Design review of a minibinder against a Bacteroidota ester cyclase

The binder covered a largely hydrophobic surface of an ester cyclase from Bacteroidota, running from an exposed stretch of strands across a short helix to the neighbouring loops. Aromatic and aliphatic side chains lined most of it, with histidines and acidic residues near the middle.

Target sequence: MITDQTTDGLAKALTQQEIDTLKTFYGLFSKRDYSVIEQILAPDWQDIPLGPDQQDGPAGYKVLVQGFTEAFPDVIVNVHEIFGTHERAGVRAEMVFTHGNEFMGIPPTNQKLTIAIHEFHHLKNGRLEKTWHLEDWLTMLLQTGAWPAKSN

Starting binder, 91 residues: MDKLFKYLYKFVDDEEDPFMNAQLRALAERIAEVFENYPASKFAGIDLDDPLFERFLRYIARQFASFNPDIDEDELVEIFKELIKKKQEEN

Modelled complex:
């Protein structure tokens, strides 16, 4: 295995292994090969913040992706940009799916939704250790227009 | 939008994890752009007193707060409500 040359005080680039791990992580939504989860997520990986019913760690993430893909079978995640330094990566992506089931309290609208995703990851030994995630759910609300109108 | 930018801009130059703060800012700027470009009619149906809507906003605010511990979840929820209310009042 080829490792990056390290100079004290200088940031190293993301390795190809780290880039491949990130692409595989987002590809779970479309490829659904869950056998790779233990290759790309550390056993103590943290999703930050956890969803209300999400189990911590890789097992919880598997259940989350399975549930999301079951509810929204056409979901994909398009990765637009990966940037950072060794062991520290930012990702700009989007999640695309048809809103065919209830999601986050919004009844199904059958509209095609595109939701911006901005995430930051810590990696170690080519696996994700922590993921901070921001999804643009507020824009999703505006795309759907489904929240009940005020009574007059 | 000035209020959301003004609040979050305080955290952009934080020396801790500059990539993390950049993601926070990028999403906040995207949200601000959406508020400017969407017509007021898209906001008309939102009931700011609905407890389910309150939980929705609080989850979003929690995501921002997880990126920087100096972000106050409660304050951010109120900022989001004020932005929506302002859009509801546009002619």

Binder helix 2 lay across target F83, H118 and F120 and continued toward L138 and L142. Helix 4 ran from target W147 and M104 to L134 and W132, and the loop preceding it sat beside target L141 and W147. All structures and outcomes described here were computed, with the predicted interface as the basis for judgment, and none was measured. Each mutant was built from, and compared with, the best binder up to that point, called the working design.

Mutant 1. I60V with F67M, both in helix 4, was predicted to be tolerated. I60 had rested against target W137 and L138, whereas the shorter valine found no consistent partner. M67 kept the phenylalanine's contacts with target W132 and L134 but let go of H133. A flexible, nonpolar methionine may have filled enough of the ring's space, and the contacts of I60 appeared dispensable in this pairing. The starting binder remained the working design.

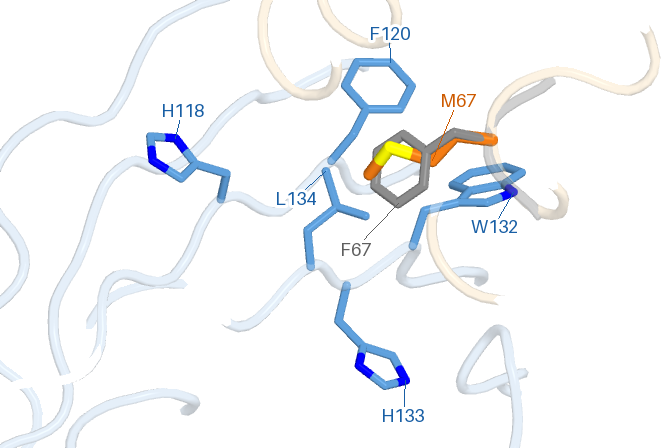
F67M beside target W132, H133 and L134, with the old side chain in gray, the new one in orange and target residues in blue. Throughout, dashed lines are the polar contacts of just the one model drawn; some don't hold up in repeat predictions, and the text doesn't count them.

Mutant 2. The helix 4 pair F53L and F67L came out behind in the prediction. L53 still touched target W147 but no longer reached L141, and L67 held target W132 and L134 without H133. In helix 2, binder Q23 also lost its hydrogen bonds to the backbone of target V91 and E119. Shrinking both aromatic residues may have changed how the binder sat, though the cost could not be assigned to either mutation. The pair was dropped.

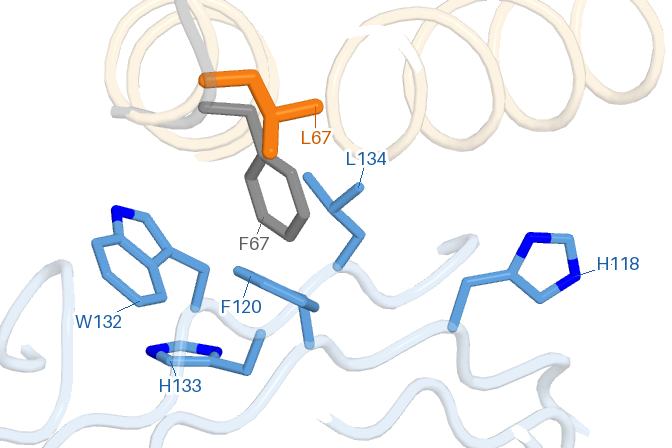
F67L with target W132, H133 and L134.

Mutant 3. Q23L in helix 2, together with I46L in the loop before helix 4, was predicted to be advantageous. Q23 had lain against target F83, H118 and E119, hydrogen bonding to the strand backbone. Leucine gave up those bonds, kept F83 and H118, added F120, and bonded to H118 through its own backbone. L46 touched target L141 just as isoleucine had. A nonpolar residue plausibly suited the aromatic surroundings of position 23, although the two mutations were not separated. Both entered the working design.

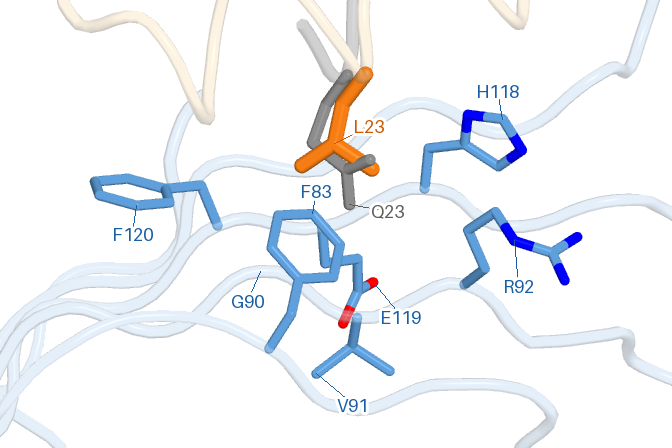
Q23L among target F83, V91, H118, E119 and F120.

Mutant 4. Combining F56S and F67Q in helix 4 was predicted to be severely damaging. F56 had nestled among target M104, W137, L138, L141 and W147, while serine only grazed M104, L141 and W147. Q67 likewise made little contact with target W132, H133 and L134. Binder L46 also came away from target L141, and binder D50 lost its hydrogen bond to W147. Polar replacements at both sites probably deprived the helix of much of its hydrophobic hold, in unknown shares. Neither was kept.

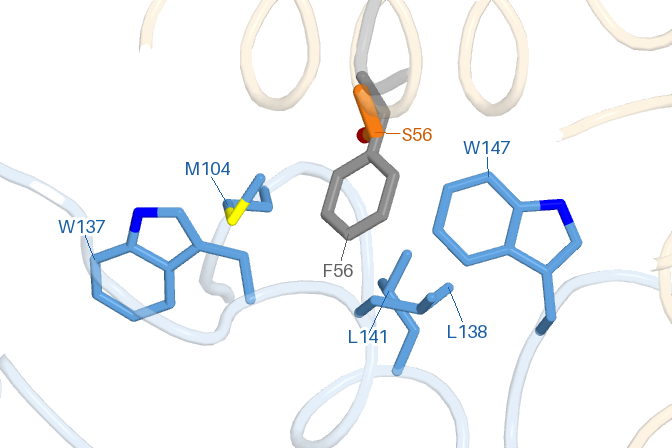
F56S facing target M104, W137, L138, L141 and W147.

Mutant 5. F64Y left the prediction essentially unchanged. Either ring at this helix 4 position lay against target L134, and the added hydroxyl found no partner on the target. Binder I31 and V34 picked up target L138, while binder L23 lost F83. The site seemed to have room for a hydroxyl but no use for it, and F64 stayed.

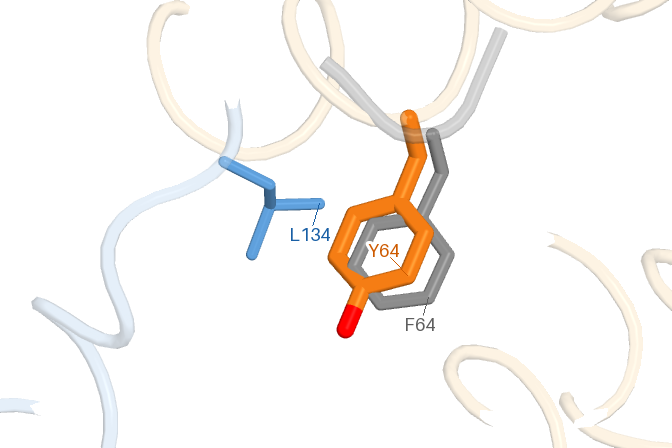
F64Y next to target L134.

Mutant 6. With L27H alone, the binder came out ahead in the prediction. The leucine in helix 2 had touched target H118, L134 and D136. Histidine retained them, added E135 and formed a hydrogen bond to H118. An imidazole ring can both pack and hydrogen bond, which likely fitted this partly polar centre of the surface better than a pure hydrocarbon. The gain came even though binder L23 lost its backbone bond to target H118. H27 was carried forward.

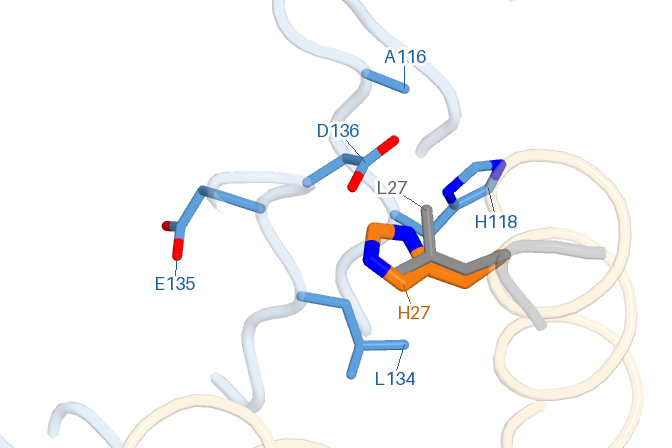
L27H near target H118, L134, E135 and D136.

Mutant 7. L23V paired with F53L was predicted to be advantageous. V23 preserved the leucine's contacts with target F83, H118 and F120 and added G90 and E119. Nearby, binder A26 met target H118 and binder R30 gained a hydrogen bond to T139, suggesting that the compact valine let helix 2 settle closer to the strands. L53 again kept target W147 and lost L141. Having now appeared in both a losing and a winning pair, F53L had no established effect of its own. The working design took both mutations.

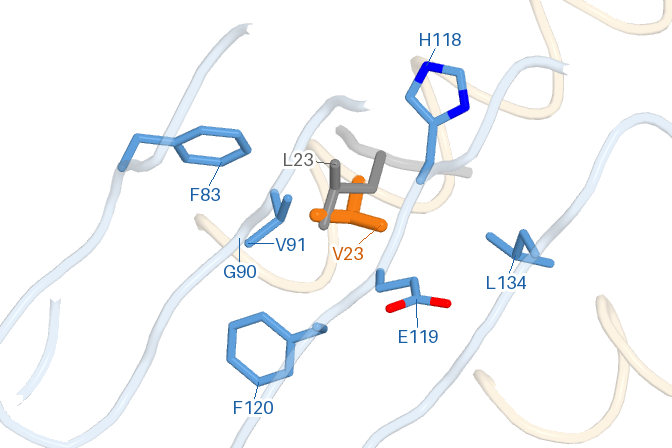
L23V against target F83, G90, H118, E119 and F120.

Mutant 8. M20H came out level with the working design in the prediction. Histidine lay against target F120 and W132, as methionine had near the start of helix 2. Unlike H27, it made no hydrogen bond to the target, so it seems to have merely exchanged one packing surface for another. M20 was retained.

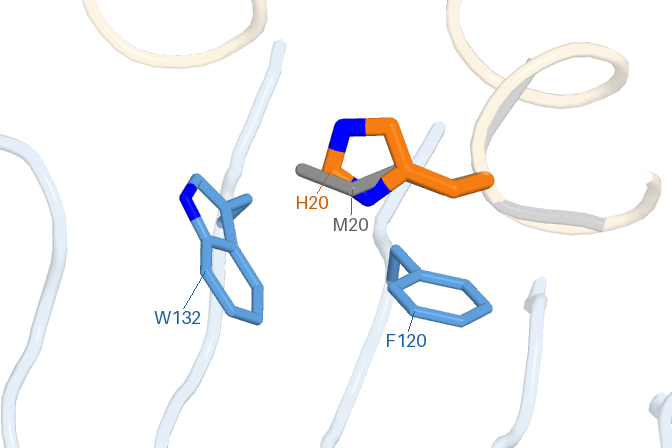
M20H alongside target F120 and W132.

Mutant 9. The single mutation F56V was predicted to be tolerated. Valine kept target M104 and L141 but lost I106, W137 and W147, and the backbone hydrogen bonds from binder G45 and D47 to the target loop disappeared. Meanwhile binder Y59 and I60 moved onto target W137, perhaps compensating. The aromatic ring was thus not essential here, and the contrast with mutant 4 could reflect the polarity of serine, the accompanying F67Q, or both. The working design kept F56.

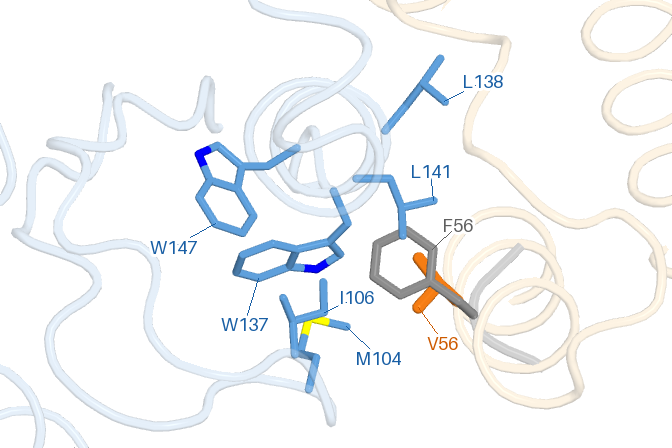
F56V with target M104, I106, W137, L141 and W147.

Mutant 10. F19T made no real difference to the prediction. At the start of helix 2, F19 had covered target F83, G84 and T85. Threonine traded T85 for A89 and F120, and binder A22 came into contact with target F83. This end of the strand surface apparently accepted a small branched residue as readily as a large ring. The mutation was not adopted.

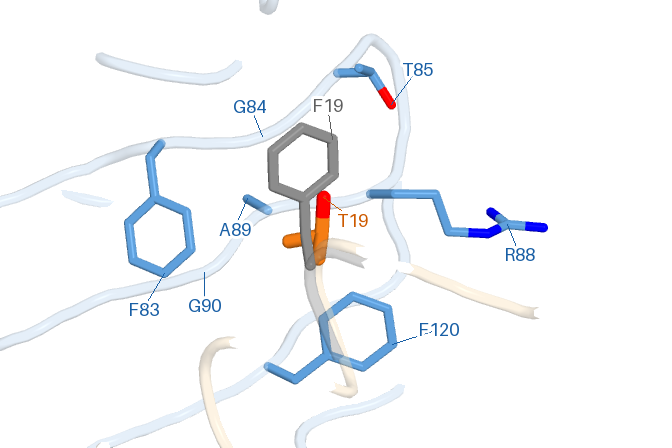
F19T over target F83, G84, T85, A89 and F120.

Mutant 11. F56V, this time with R62Y, was predicted to be tolerated. V56 again touched only target M104 and L141, with binder Y59 and I60 taking up W137. Farther along helix 4, tyrosine rested on target P49 as arginine had. Aromatic rings often stack well on proline, but comparison with mutant 9 showed no evident benefit. The working design was unchanged.

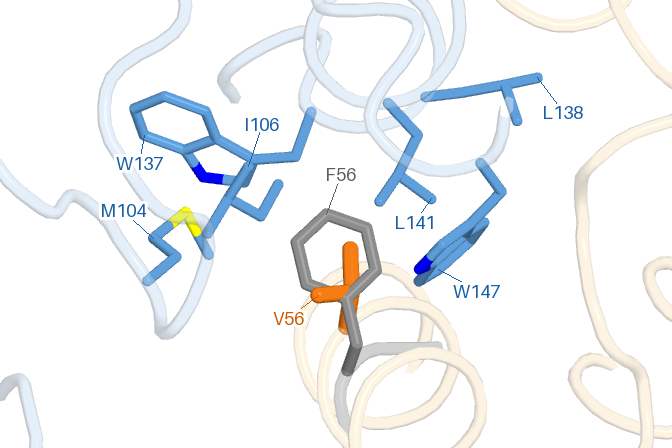
F56V amid target M104, I106, W137, L141 and W147.

Mutant 12. L46G with L52M finished neither ahead nor behind in the prediction. Removing the loop side chain at 46 gave up packing on target L141 and W147, leaving only glancing contact with W147 and P148. In helix 4, position 52 shifted from target W147 and P148 to I106 and L141. The methionine may have covered what glycine exposed, helped by binder D50 settling against target W147. Both leucines stayed.

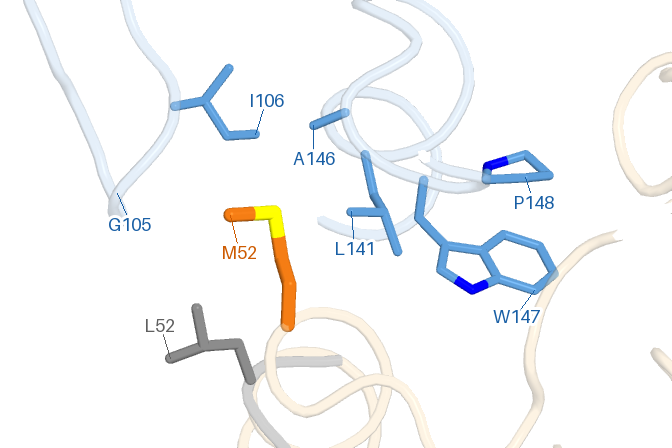
L52M near target I106, L141, W147 and P148.

Mutant 13. The prediction was about the same for F19V combined with K42I. Like threonine, V19 touched target F83, G84, A89 and F120 and left T85. In helix 3, K42 had only brushed target L142, Q143 and G145, whereas isoleucine packed against L142. That hydrophobic contact brought no net gain, possibly because binder Y38 lost its hydrogen bond to target Q143 and binder D17 left F120. Neither mutation was carried forward.

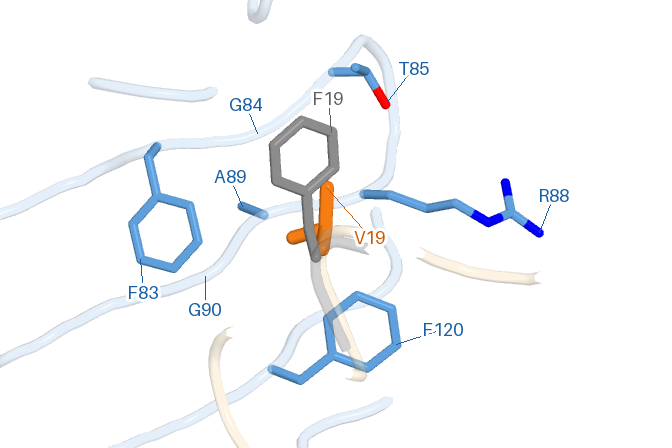
F19V beside target F83, G84, T85, A89 and F120.

Mutant 14. F19V with A26L, both in helix 2, was predicted to be tolerated. V19 repeated its contacts with target F83, G84, A89 and F120, and L26 extended the alanine's reach from target H118 to F83. Farther off, binder G45 lost its backbone bonds to target G145 and W147. There was evidently room for the larger residue at 26, but this pairing showed no advantage and was set aside.

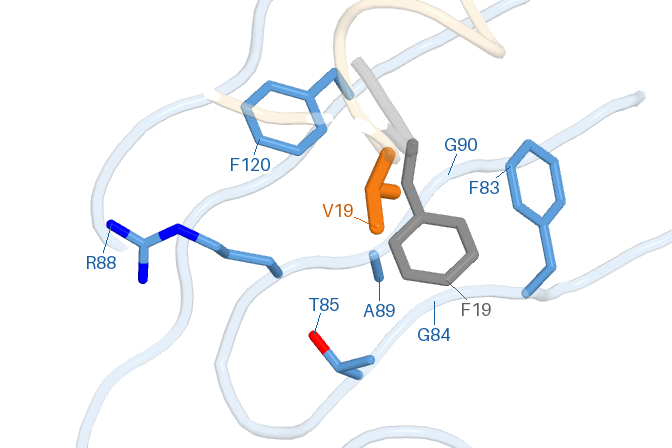
F19V on the surface formed by target F83, G84, T85, A89 and F120.

Mutant 15. D50W, in the loop leading into helix 4, was predicted to be damaging. Aspartate had touched target P148, but tryptophan made no stable contact with the target. Binder Y38 and F43 gained contacts with target W147, while binder R30 lost its packing on D136 and its hydrogen bond to T139. The bulky ring may have disturbed the loop and shifted the binder without burying itself in return. D50 was kept.

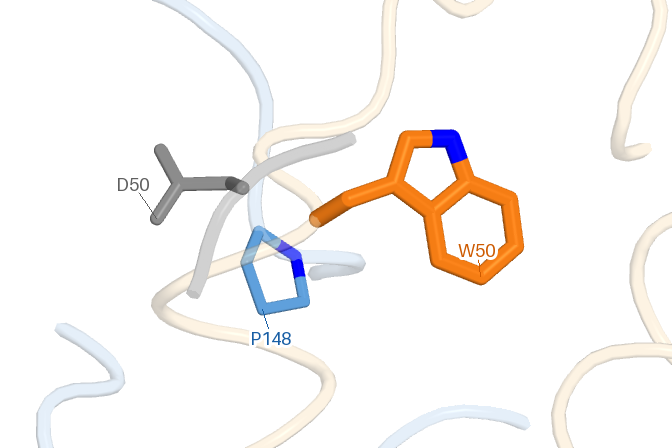
D50W and target P148.

The best design overall was mutant 7, which carried Q23V, L27H, I46L and F53L relative to the start. It came out far ahead of the starting binder, with a confidently predicted interface.

Final sequence: MDKLFKYLYKFVDDEEDPFMNAVLRAHAERIAEVFENYPASKFAGLDLDDPLLERFLRYIARQFASFNPDIDEDELVEIFKELIKKKQEEN

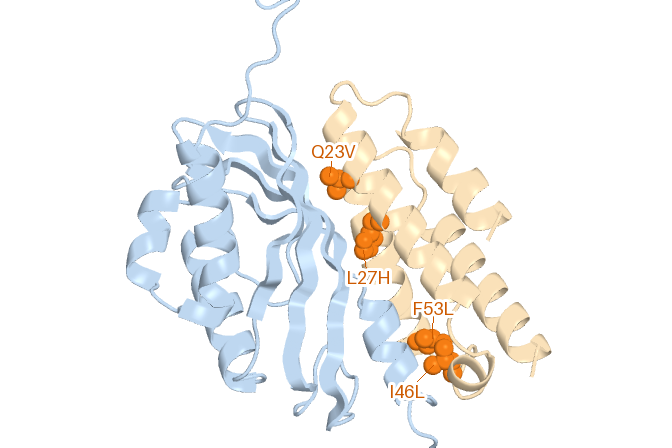
The whole final complex, with the target in pale blue, the binder in pale orange and side chains that differ from the start as orange spheres.

Overall, the predictions favored a binder that matched hydrophobic patches on either side of a partly polar centre. On helix 2, they preferred a compact nonpolar residue at 23, against target F83, H118 and F120, and a histidine at 27 that could pack and hydrogen bond to H118. Only L27H was shown to help on its own. Binder R30, paired with target D136 and T139, and binder Q63, bonded to H133 and E135, supplied further polar contacts but were never varied.

On helix 4, the favored designs kept nonpolar side chains at 56, facing target M104 and L141, and at 67, facing W132 and L134. Valine sufficed at 56, and methionine was tolerated at 67 alongside I60V. Positions 19, 20, 62 and 64 accepted the substitutions tried without gain. The predictions argued against making 56 and 67 polar together, against combining F53L with F67L, and against tryptophan at 50, in the loop whose backbone bonded to target G145 and W147.